# Side-chain changes in a minibinder against a DUF1795 protein

The target was a DUF1795 domain-containing protein from a Candidatus Rokubacteria bacterium, and the binder was a helical minibinder of 80 residues.

Target sequence: MMLQLWRDGALIAVLAMSILPGCAPLPKVEYRDGYFRHLHHPRYSFRVPDGWRQATISDYPSLGFNRRLFQTLDEAERSVFLQRAELEMQGRDSVLISSQGAWIQVGSEVGPGGWYSLRDRPGFGLSEREQQAVWQRFSTGLIQNAPPADRPKLSLESMELADYGENRVLRLRFRSDIKRGSMHWTVLGFYGSSGMVTVAHVGVPEDRDEGIAGLEVIAQSFRFR

Starting binder: MDVYEKIFLEFKKALKKNPNMTLEEMDKAYKEVIKDYKEEYKDDKDVQEDLVYVGEYFKQQYKKGGVAKLLDILAGFKED

The predicted pose of the binder on its target:
């Protein structure tokens, strides 16, 4: 059965990235001593930023864009929203929320993925052809995971390679436009020798500074184990 | 080259040799690839757990898109 909320796709389908929930065995994770740890391949850890915590299902309605939408839903629609949100959280390695409702999601892939060759580059420059290839692959994957009727329009804002400690990171910034509004994305790709981790902030403009600050703490402390 | 990188390269080769594998054939191929590594790392509990997890992950991904999906997971820009 397809509900109007699911047909619109905007609420949850935009979150269905290449690091998809629900199809893998449930991740084995822990939060201890201010750190998040992923306890199977690819093994990694990062510091949970001060003022951030693991989100629960009850936090989903208060996240930026969702806050406005959730207030318009009747009780049956809210129940479906929360069931979907629970499935999406179960598929993530981690979902973090700040005190003001900014959020960060973390997922991983067992293999190196299509971004492996960017890790081994000697420099930080990406040619226009390379940027187009990376963006085409990423954006096609994101769009194809959305319901056909509600596929977002994606606008790349920037793409760059950067070093955070021992990690070469692909950093993407883009906007997604849907019927209900726009969200901004900042996505960090961390490449291990045999696995990949994606850390993303997605939200409304008023969450951006706090979201980016959280990503920086995670990136500075990120370590493959 | 770490152990998972070695496994993934060997498994990718096996997938390319028989791109029409059934699920059972894929699982057998994966288990054959890891056989010597399981013995080499028999005293490493993390590796033992991870080899099981990775096998289950590949089975679930195969159910979504067959060998083509697995080759995409194992692909990279420098594949030529």
């Amino acid at each position: 059965m397809m509900l109007q909320l699911w047909r619109d796709g905007a609420l949850i389908a935009v979150l269905a990235m290449s690091i998809l929930p629900g199809c893998a065995p449930l991740p084995k994770v822990e939060y201890r001593d201010g750190y998040f740890r992923h306890l199977h391949h690819p093994r990694y850890s990062f510091r949970v930023p001060d003022g951030w915590r693991q989100a629960t299902i009850s936090d989903y309605p208060s996240l930026g864009f969702n806050r406005r939408l959730f207030q318009t839903l009747d009780e049956a629609e809210r129940s479906v929203f929360l069931q979907r949100a629970e499935l999406e959280m179960q598929g993530r390695d981690s979902v973090l929320i700040s005190s003001q409702g900014a959020w960060i999601q973390v997922g991983s892939e067992v293999g190196p993925g299509g971004w492996y060759s960017l890790r081994d580059r000697p420099g930080f420059g990406l040619s226009e052809r390379e940027q187009q290839a990376v963006w085409q692959r990423f954006s096609t994957g994101l769009i194809q995971n959305a319901p056909p009727a509600d596929r977002p329009k994606l606008s790349l804002e920037s793409m760059e390679l950067a070093d955070y400690g021992e990690n070469r990171v692909l950093r993407l910034r883009f906007r997604s436009d849907i019927k209900r509004g726009s969200m901004h994305w900042t996505v960090l790709g961390f490449y291990g020798s045999s696995g990949m981790v994606t850390v993303a902030h997605v939200g409304v403009p008023e969450d951006r500074d706090e979201g980016i600050a959280g990503l920086e703490v995670i990136a500075q402390s990120f370590r493959f184990r | 080259m770490d152990v998972y990188e070695k496994i993934f390269l060997e498994f990718k080769k096996a997938l390319k040799k028989n791109p029409n594998m059934t699920l059972e054939e894929m699982d057998k191929a994966y288990k054959e690839v890891i056989k010597d590594y399981k013995e080499e790392y028999k005293d490493d509990k993390d590796v033992q757990e991870d080899l099981v997890y990775v096998g289950e992950y590949f089975k679930q991904q195969y159910k979504k898109g067959g060998v083509a999906k697995l080759l995409d997971i194992l692909a990279g820009f420098k594949e030529d």

The site consisted mostly of target loops: C23–K28, L39–R43, V110–W115 and S193–S194. Strand residue E109 and helical residues including Y116 and R137 completed it.

Nothing was measured in the lab; every structure and effect was computed. Each mutant was built on and compared with the best design so far, called the baseline. Changes are always in the binder.

## Y53E/K78D

With Y53E/K78D, the binder was predicted to bind far less avidly. Y53, in helix 3, had rested against target P25 and H40, while loop residue K78 only grazed target S117. The mutant could not be placed reliably. Trading a ring for a charge beside proline was the likelier cause, though neither change was tested alone.

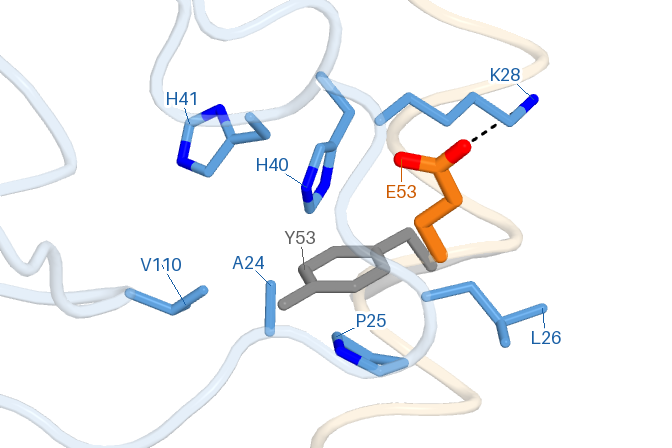
Y53E near target P25, H40 and H41, with the old side chain gray, the new one orange and target residues blue. Only one of the repeated predictions is pictured each time, with dashes for its possible hydrogen bonds; the description keeps to bonds found in a majority of the models.

## Q61K

Q61K gave a tighter predicted binder and became the baseline. Q61, in helix 3, had no lasting contact, whereas lysine hydrogen-bonded to the backbone of target G22. Its longer reach apparently helped, even though binder D46 and Q60 lost hydrogen bonds.

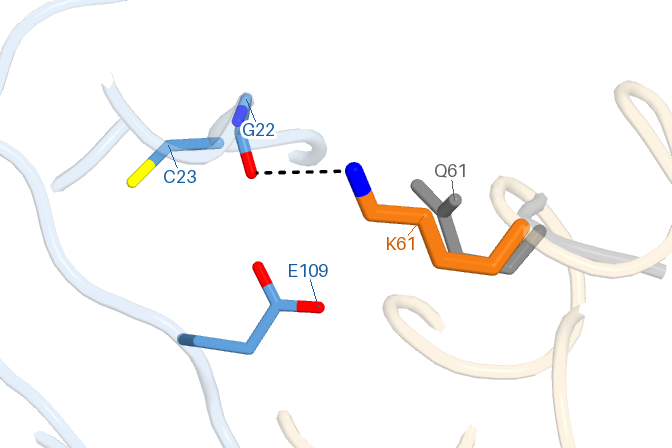
Q61K near target G22, C23 and E109.

## E49L/K78Y

Predicted binding after E49L/K78Y was weaker. E49, in helix 3, had formed a salt bridge with target K28, but leucine merely brushed target R43. Position 78 made no consistent contact either way, which pointed to the lost charge pair.

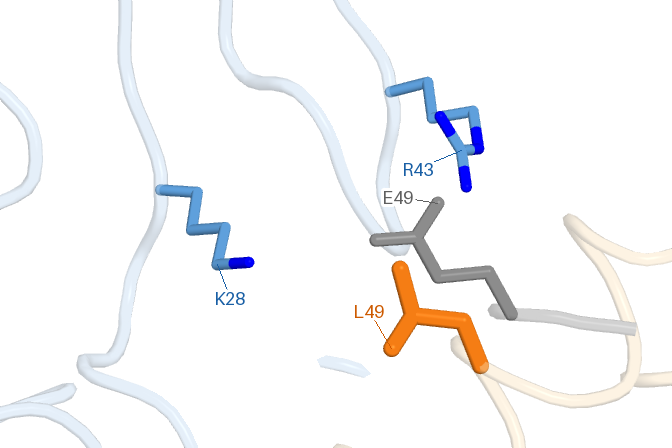
E49L near target K28 and R43.

## Y4S/K61M

With Y4S/K61M, the binder was expected to bind less tightly. In helix 1, serine hardly reached target H41, which Y4 had lain against. Methionine touched target C23 but gave up lysine's hydrogen bond to G22, and binder Y57 lost its bond to target E109. Either change could have been responsible.

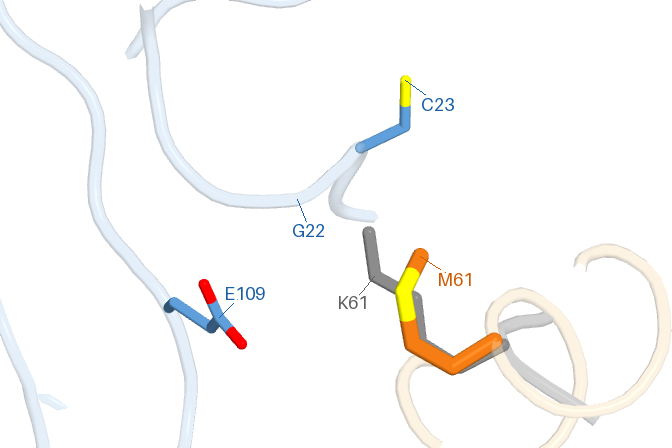
K61M near target G22, C23 and E109.

## F8L/E56R

Modelled binding held about steady under F8L/E56R, so the baseline stayed. In helix 1, the smaller leucine kept F8's contact with target S194 but lost V110 and G111. In helix 3, arginine lay against target P25 as glutamate had, suggesting that this contact depended little on charge.

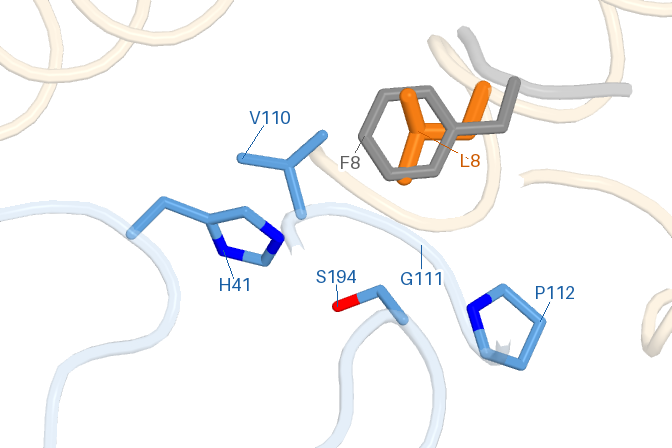
F8L near target V110, G111 and S194.

## D2M/F8L

With D2M/F8L, predicted binding fell sharply, and no dependable complex emerged. Methionine could not replace the hydrogen bond from loop residue D2 to target S193. Since F8L had just been tolerated, suspicion fell on D2M.

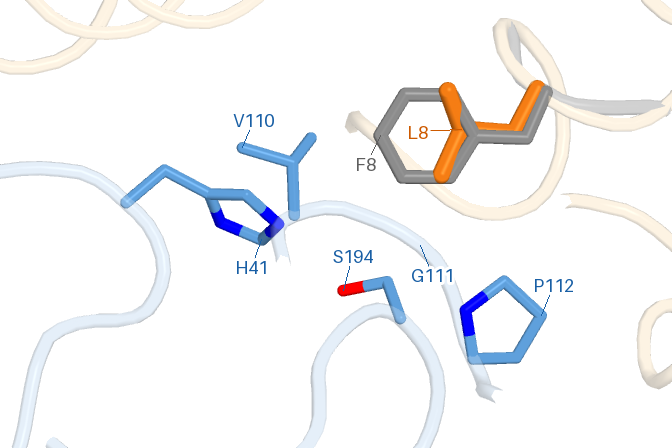
F8L laid onto the earlier design's pose, near target V110, G111 and S194.

## D2F/E5H

D2F/E5H produced a far looser binder in the prediction. Phenylalanine only skimmed target S193, where D2 had hydrogen-bonded. In helix 1, histidine exchanged E5's hydrogen bond to target Y116 for a simple contact, and bonded to the S193 backbone. A hydrophobic residue at position 2 had again accompanied a large loss.

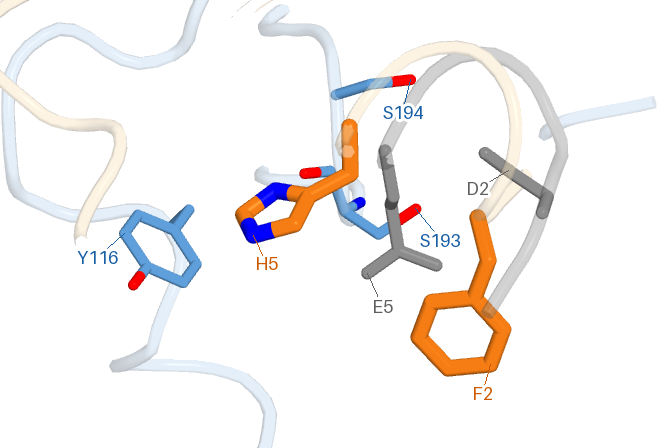
E5H and D2F near target Y116, S193 and S194.

## E5I/D46T/F58W/Q60L

Computed binding after E5I/D46T/F58W/Q60L was weaker. Isoleucine dropped the hydrogen bond to target Y116, and threonine still touched target R43 but without D46's salt bridge. Further along helix 3, tryptophan met target V110 as F58 had, and leucine extended Q60's contact from target A24 to C23 and P25. The lost polar interactions probably outweighed the added nonpolar contact.

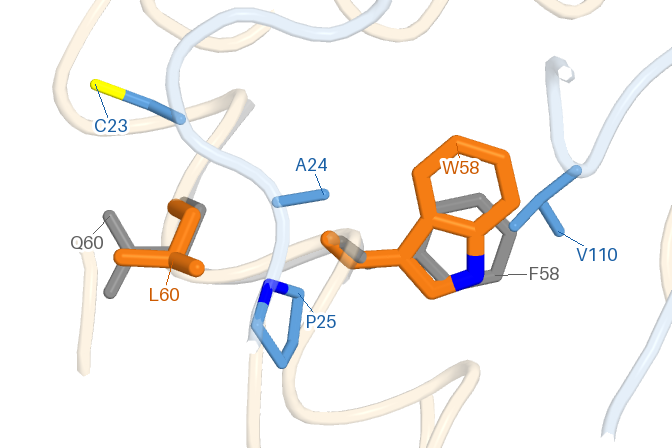
Q60L and F58W near target C23, A24, P25 and V110.

## F8L/A75S

With F8L/A75S, the binder was expected to bind more tightly, and both changes entered the baseline. Leucine again kept only target S194. Loop residue A75 had made no regular contact, but serine hydrogen-bonded to the backbone of target G114 through both its hydroxyl and its own backbone. This was the likelier source of the gain, as F8L had brought none alongside other changes.

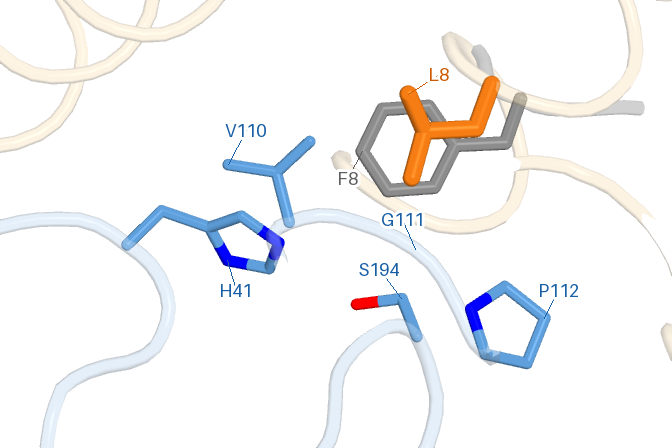
F8L near target V110, G111 and S194.

## Y4K

Predicted binding deteriorated greatly with Y4K, and the binder found no convincing position. This single change removed the ring lying against target H41. A flexible, charged lysine presumably could not supply the same flat surface, consistent with the earlier loss when serine stood here.

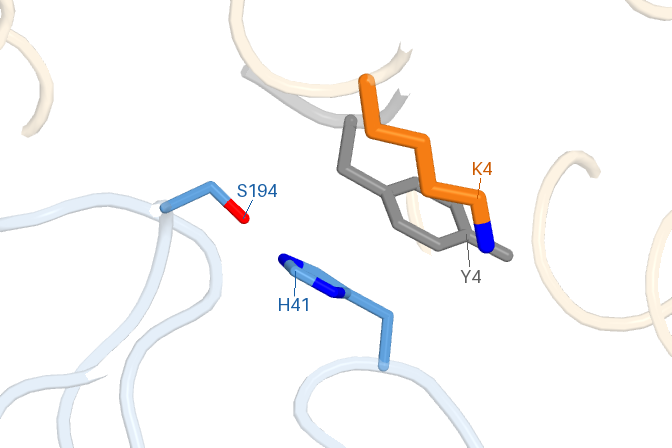
Y4K laid onto the earlier design's pose, near target H41 and S194.

## E49K/D72N/L74E/F77L

With E49K/D72N/L74E/F77L, the binder was modelled as far less avid, with no trustworthy placement. E49K put a positive charge opposite target K28, and D72N removed the acid pairing helix 4 with target R137. L74 had been at the fringe of target P112, and loop residue F77 had touched P112 and S194. The causes could not be separated.

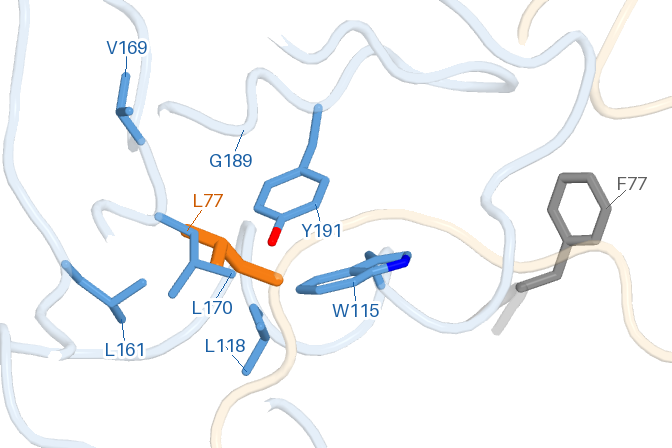
F77L laid onto the earlier design's pose, with target W115, L118 and Y191 among the residues drawn.

## K64M/F77M

K64M/F77M gave a predicted binder about as tight as the baseline and was not kept. M64, in helix 3, retained target C23 but lost L20, while M77 retained P112 but lost S194. Binder E5 took over from D2 in hydrogen-bonding to S193, which may have cushioned the shift.

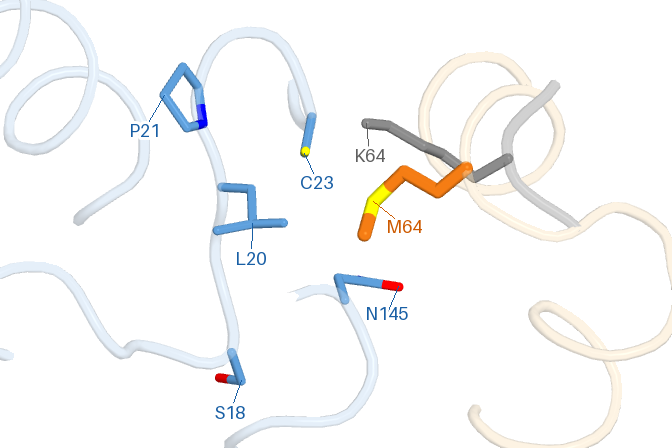
K64M near target L20, P21 and C23.

## Y4F/V47I/Y53F/Y57K

Predicted binding after Y4F/V47I/Y53F/Y57K was stronger, and all four changes were carried forward. F4 kept a ring against target H41, F53 added target P27 to P25 and H40, and position 47 stayed out of contact. K57 still lay along target P25 and V110 but lost tyrosine's contacts with A24 and E109, including the hydrogen bond to E109. Binder K61 now formed a salt bridge with that glutamate, perhaps because the ring had made way. No single change could be credited.

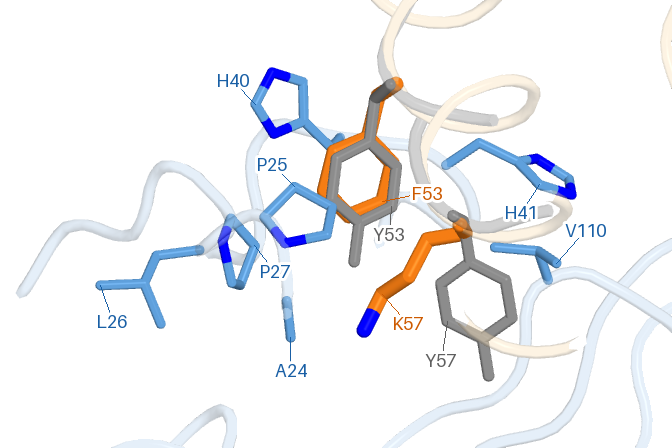
Y53F and Y57K near target P25, P27, H40 and V110.

## E49F/D50N/K61M/K78Q

With E49F/D50N/K61M/K78Q, the binder was expected to bind far less tightly, and its placement became uncertain. Helix 3 lost the charges that had paired E49, D50 and K61 with target K28, R43 and E109, respectively. K78 had only grazed target Y116, so it probably mattered least.

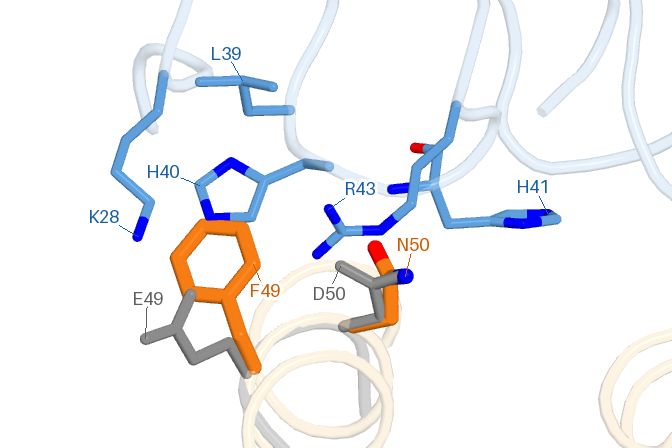
D50N and E49F laid onto the earlier design's pose, near target K28, H41 and R43.

## D50E

Modelled binding deteriorated steeply with D50E, leaving no reliable complex. D50 had nestled against target H40 and H41, hydrogen-bonded to the H41 backbone and paired with R43. Glutamate kept the charge but added a methylene, so the site apparently demanded aspartate's exact reach.

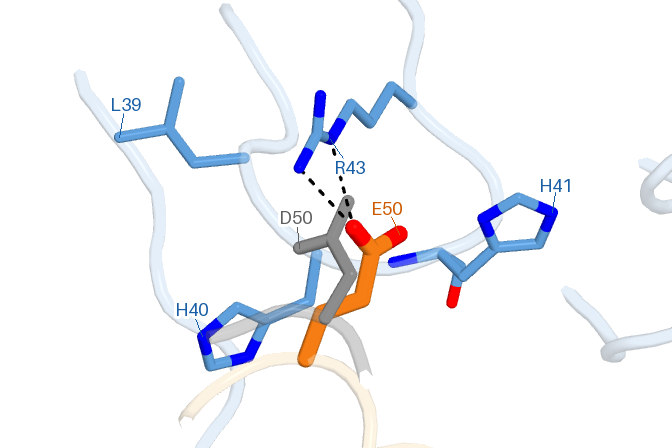
D50E near target H40, H41 and R43.

## Q60E

With Q60E, the binder was predicted to bind more avidly, and it became the baseline. Glutamate touched target P25 as well as A24. Farther away, binder S75 regained its backbone bond to target G114 and added a hydrogen bond to R137. E60 formed no salt bridge with the target, so the contacts did not explain why an acid helped.

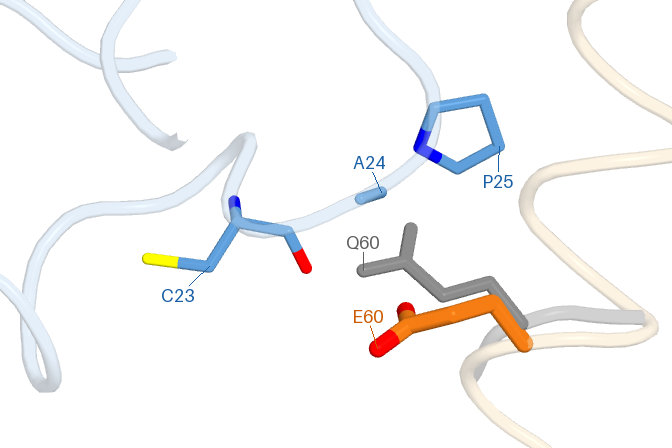
Q60E near target C23, A24 and P25.

## E56R/K57Y/I73E/L74Y

E56R/K57Y/I73E/L74Y gave a far looser predicted binder in a shifted position. R56 still touched target P25. Y57 left P25 for target C23 and E109 and bonded to the V110 backbone, while binder K61 lost its salt bridge. In helix 4, glutamate lost I73's contact with E109 and its backbone bond to target G113, and Y74 met target G111. Charge repulsion between E73 and E109 may have contributed.

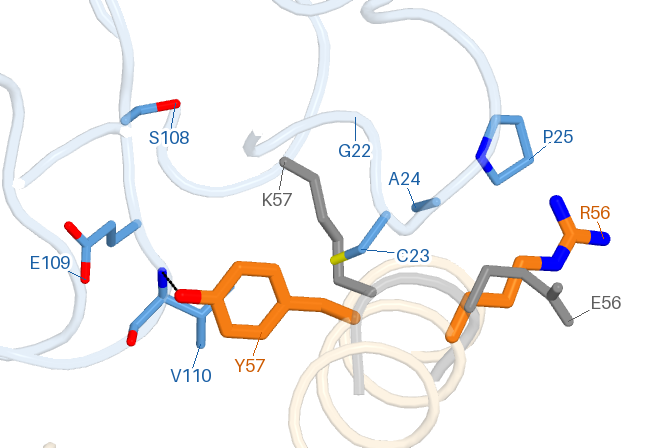
K57Y and E56R near target C23, P25, E109 and V110.

## The final design

The best design was the Q60E mutant, carrying Y4F/F8L/V47I/Y53F/Y57K/Q60E/Q61K/A75S. It was predicted to bind far better than the start, with a confidently modelled interface.

Final binder: MDVFEKILLEFKKALKKNPNMTLEEMDKAYKEVIKDYKEEYKDDKDIQEDLVFVGEKFKEKYKKGGVAKLLDILSGFKED

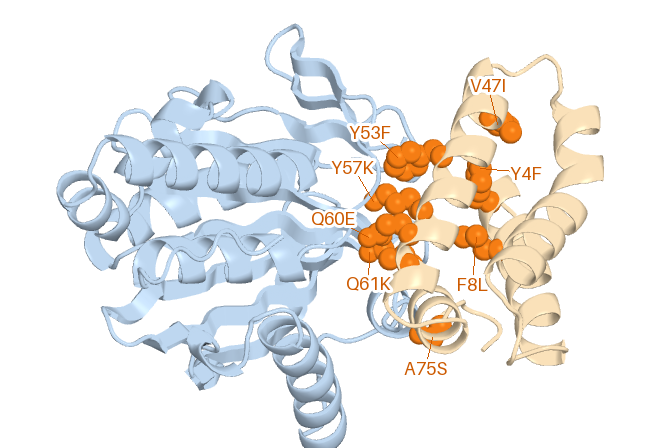
The whole final complex, with the target pale blue, the binder pale orange and side chains that differ from the start as orange spheres.

## What the target wants

The predictions favored an interface centered on binder helix 3. The clearest requirements were aspartate at position 50, against target H40, H41 and R43, and an aromatic ring at position 4 of helix 1, against H41. Single changes also supported lysine at 61, which ended up paired with target E109, and glutamate at 60.

Combined changes suggested keeping a ring at 53 against target P25 and H40, and acids at binder positions 2, 46, 49 and 72, facing target S193, R43, K28 and R137. They also favored serine at 75 for bonding to the target's G114 backbone. Binder V54, K57 and F58 supplied nonpolar surface against target V110, while positions 8, 56, 64 and 77 tolerated some substitution.

The changes to avoid were lengthening D50, replacing the rings at 4 or 53 with small or charged residues, and trading hydrogen bonds or salt bridges for hydrophobic bulk.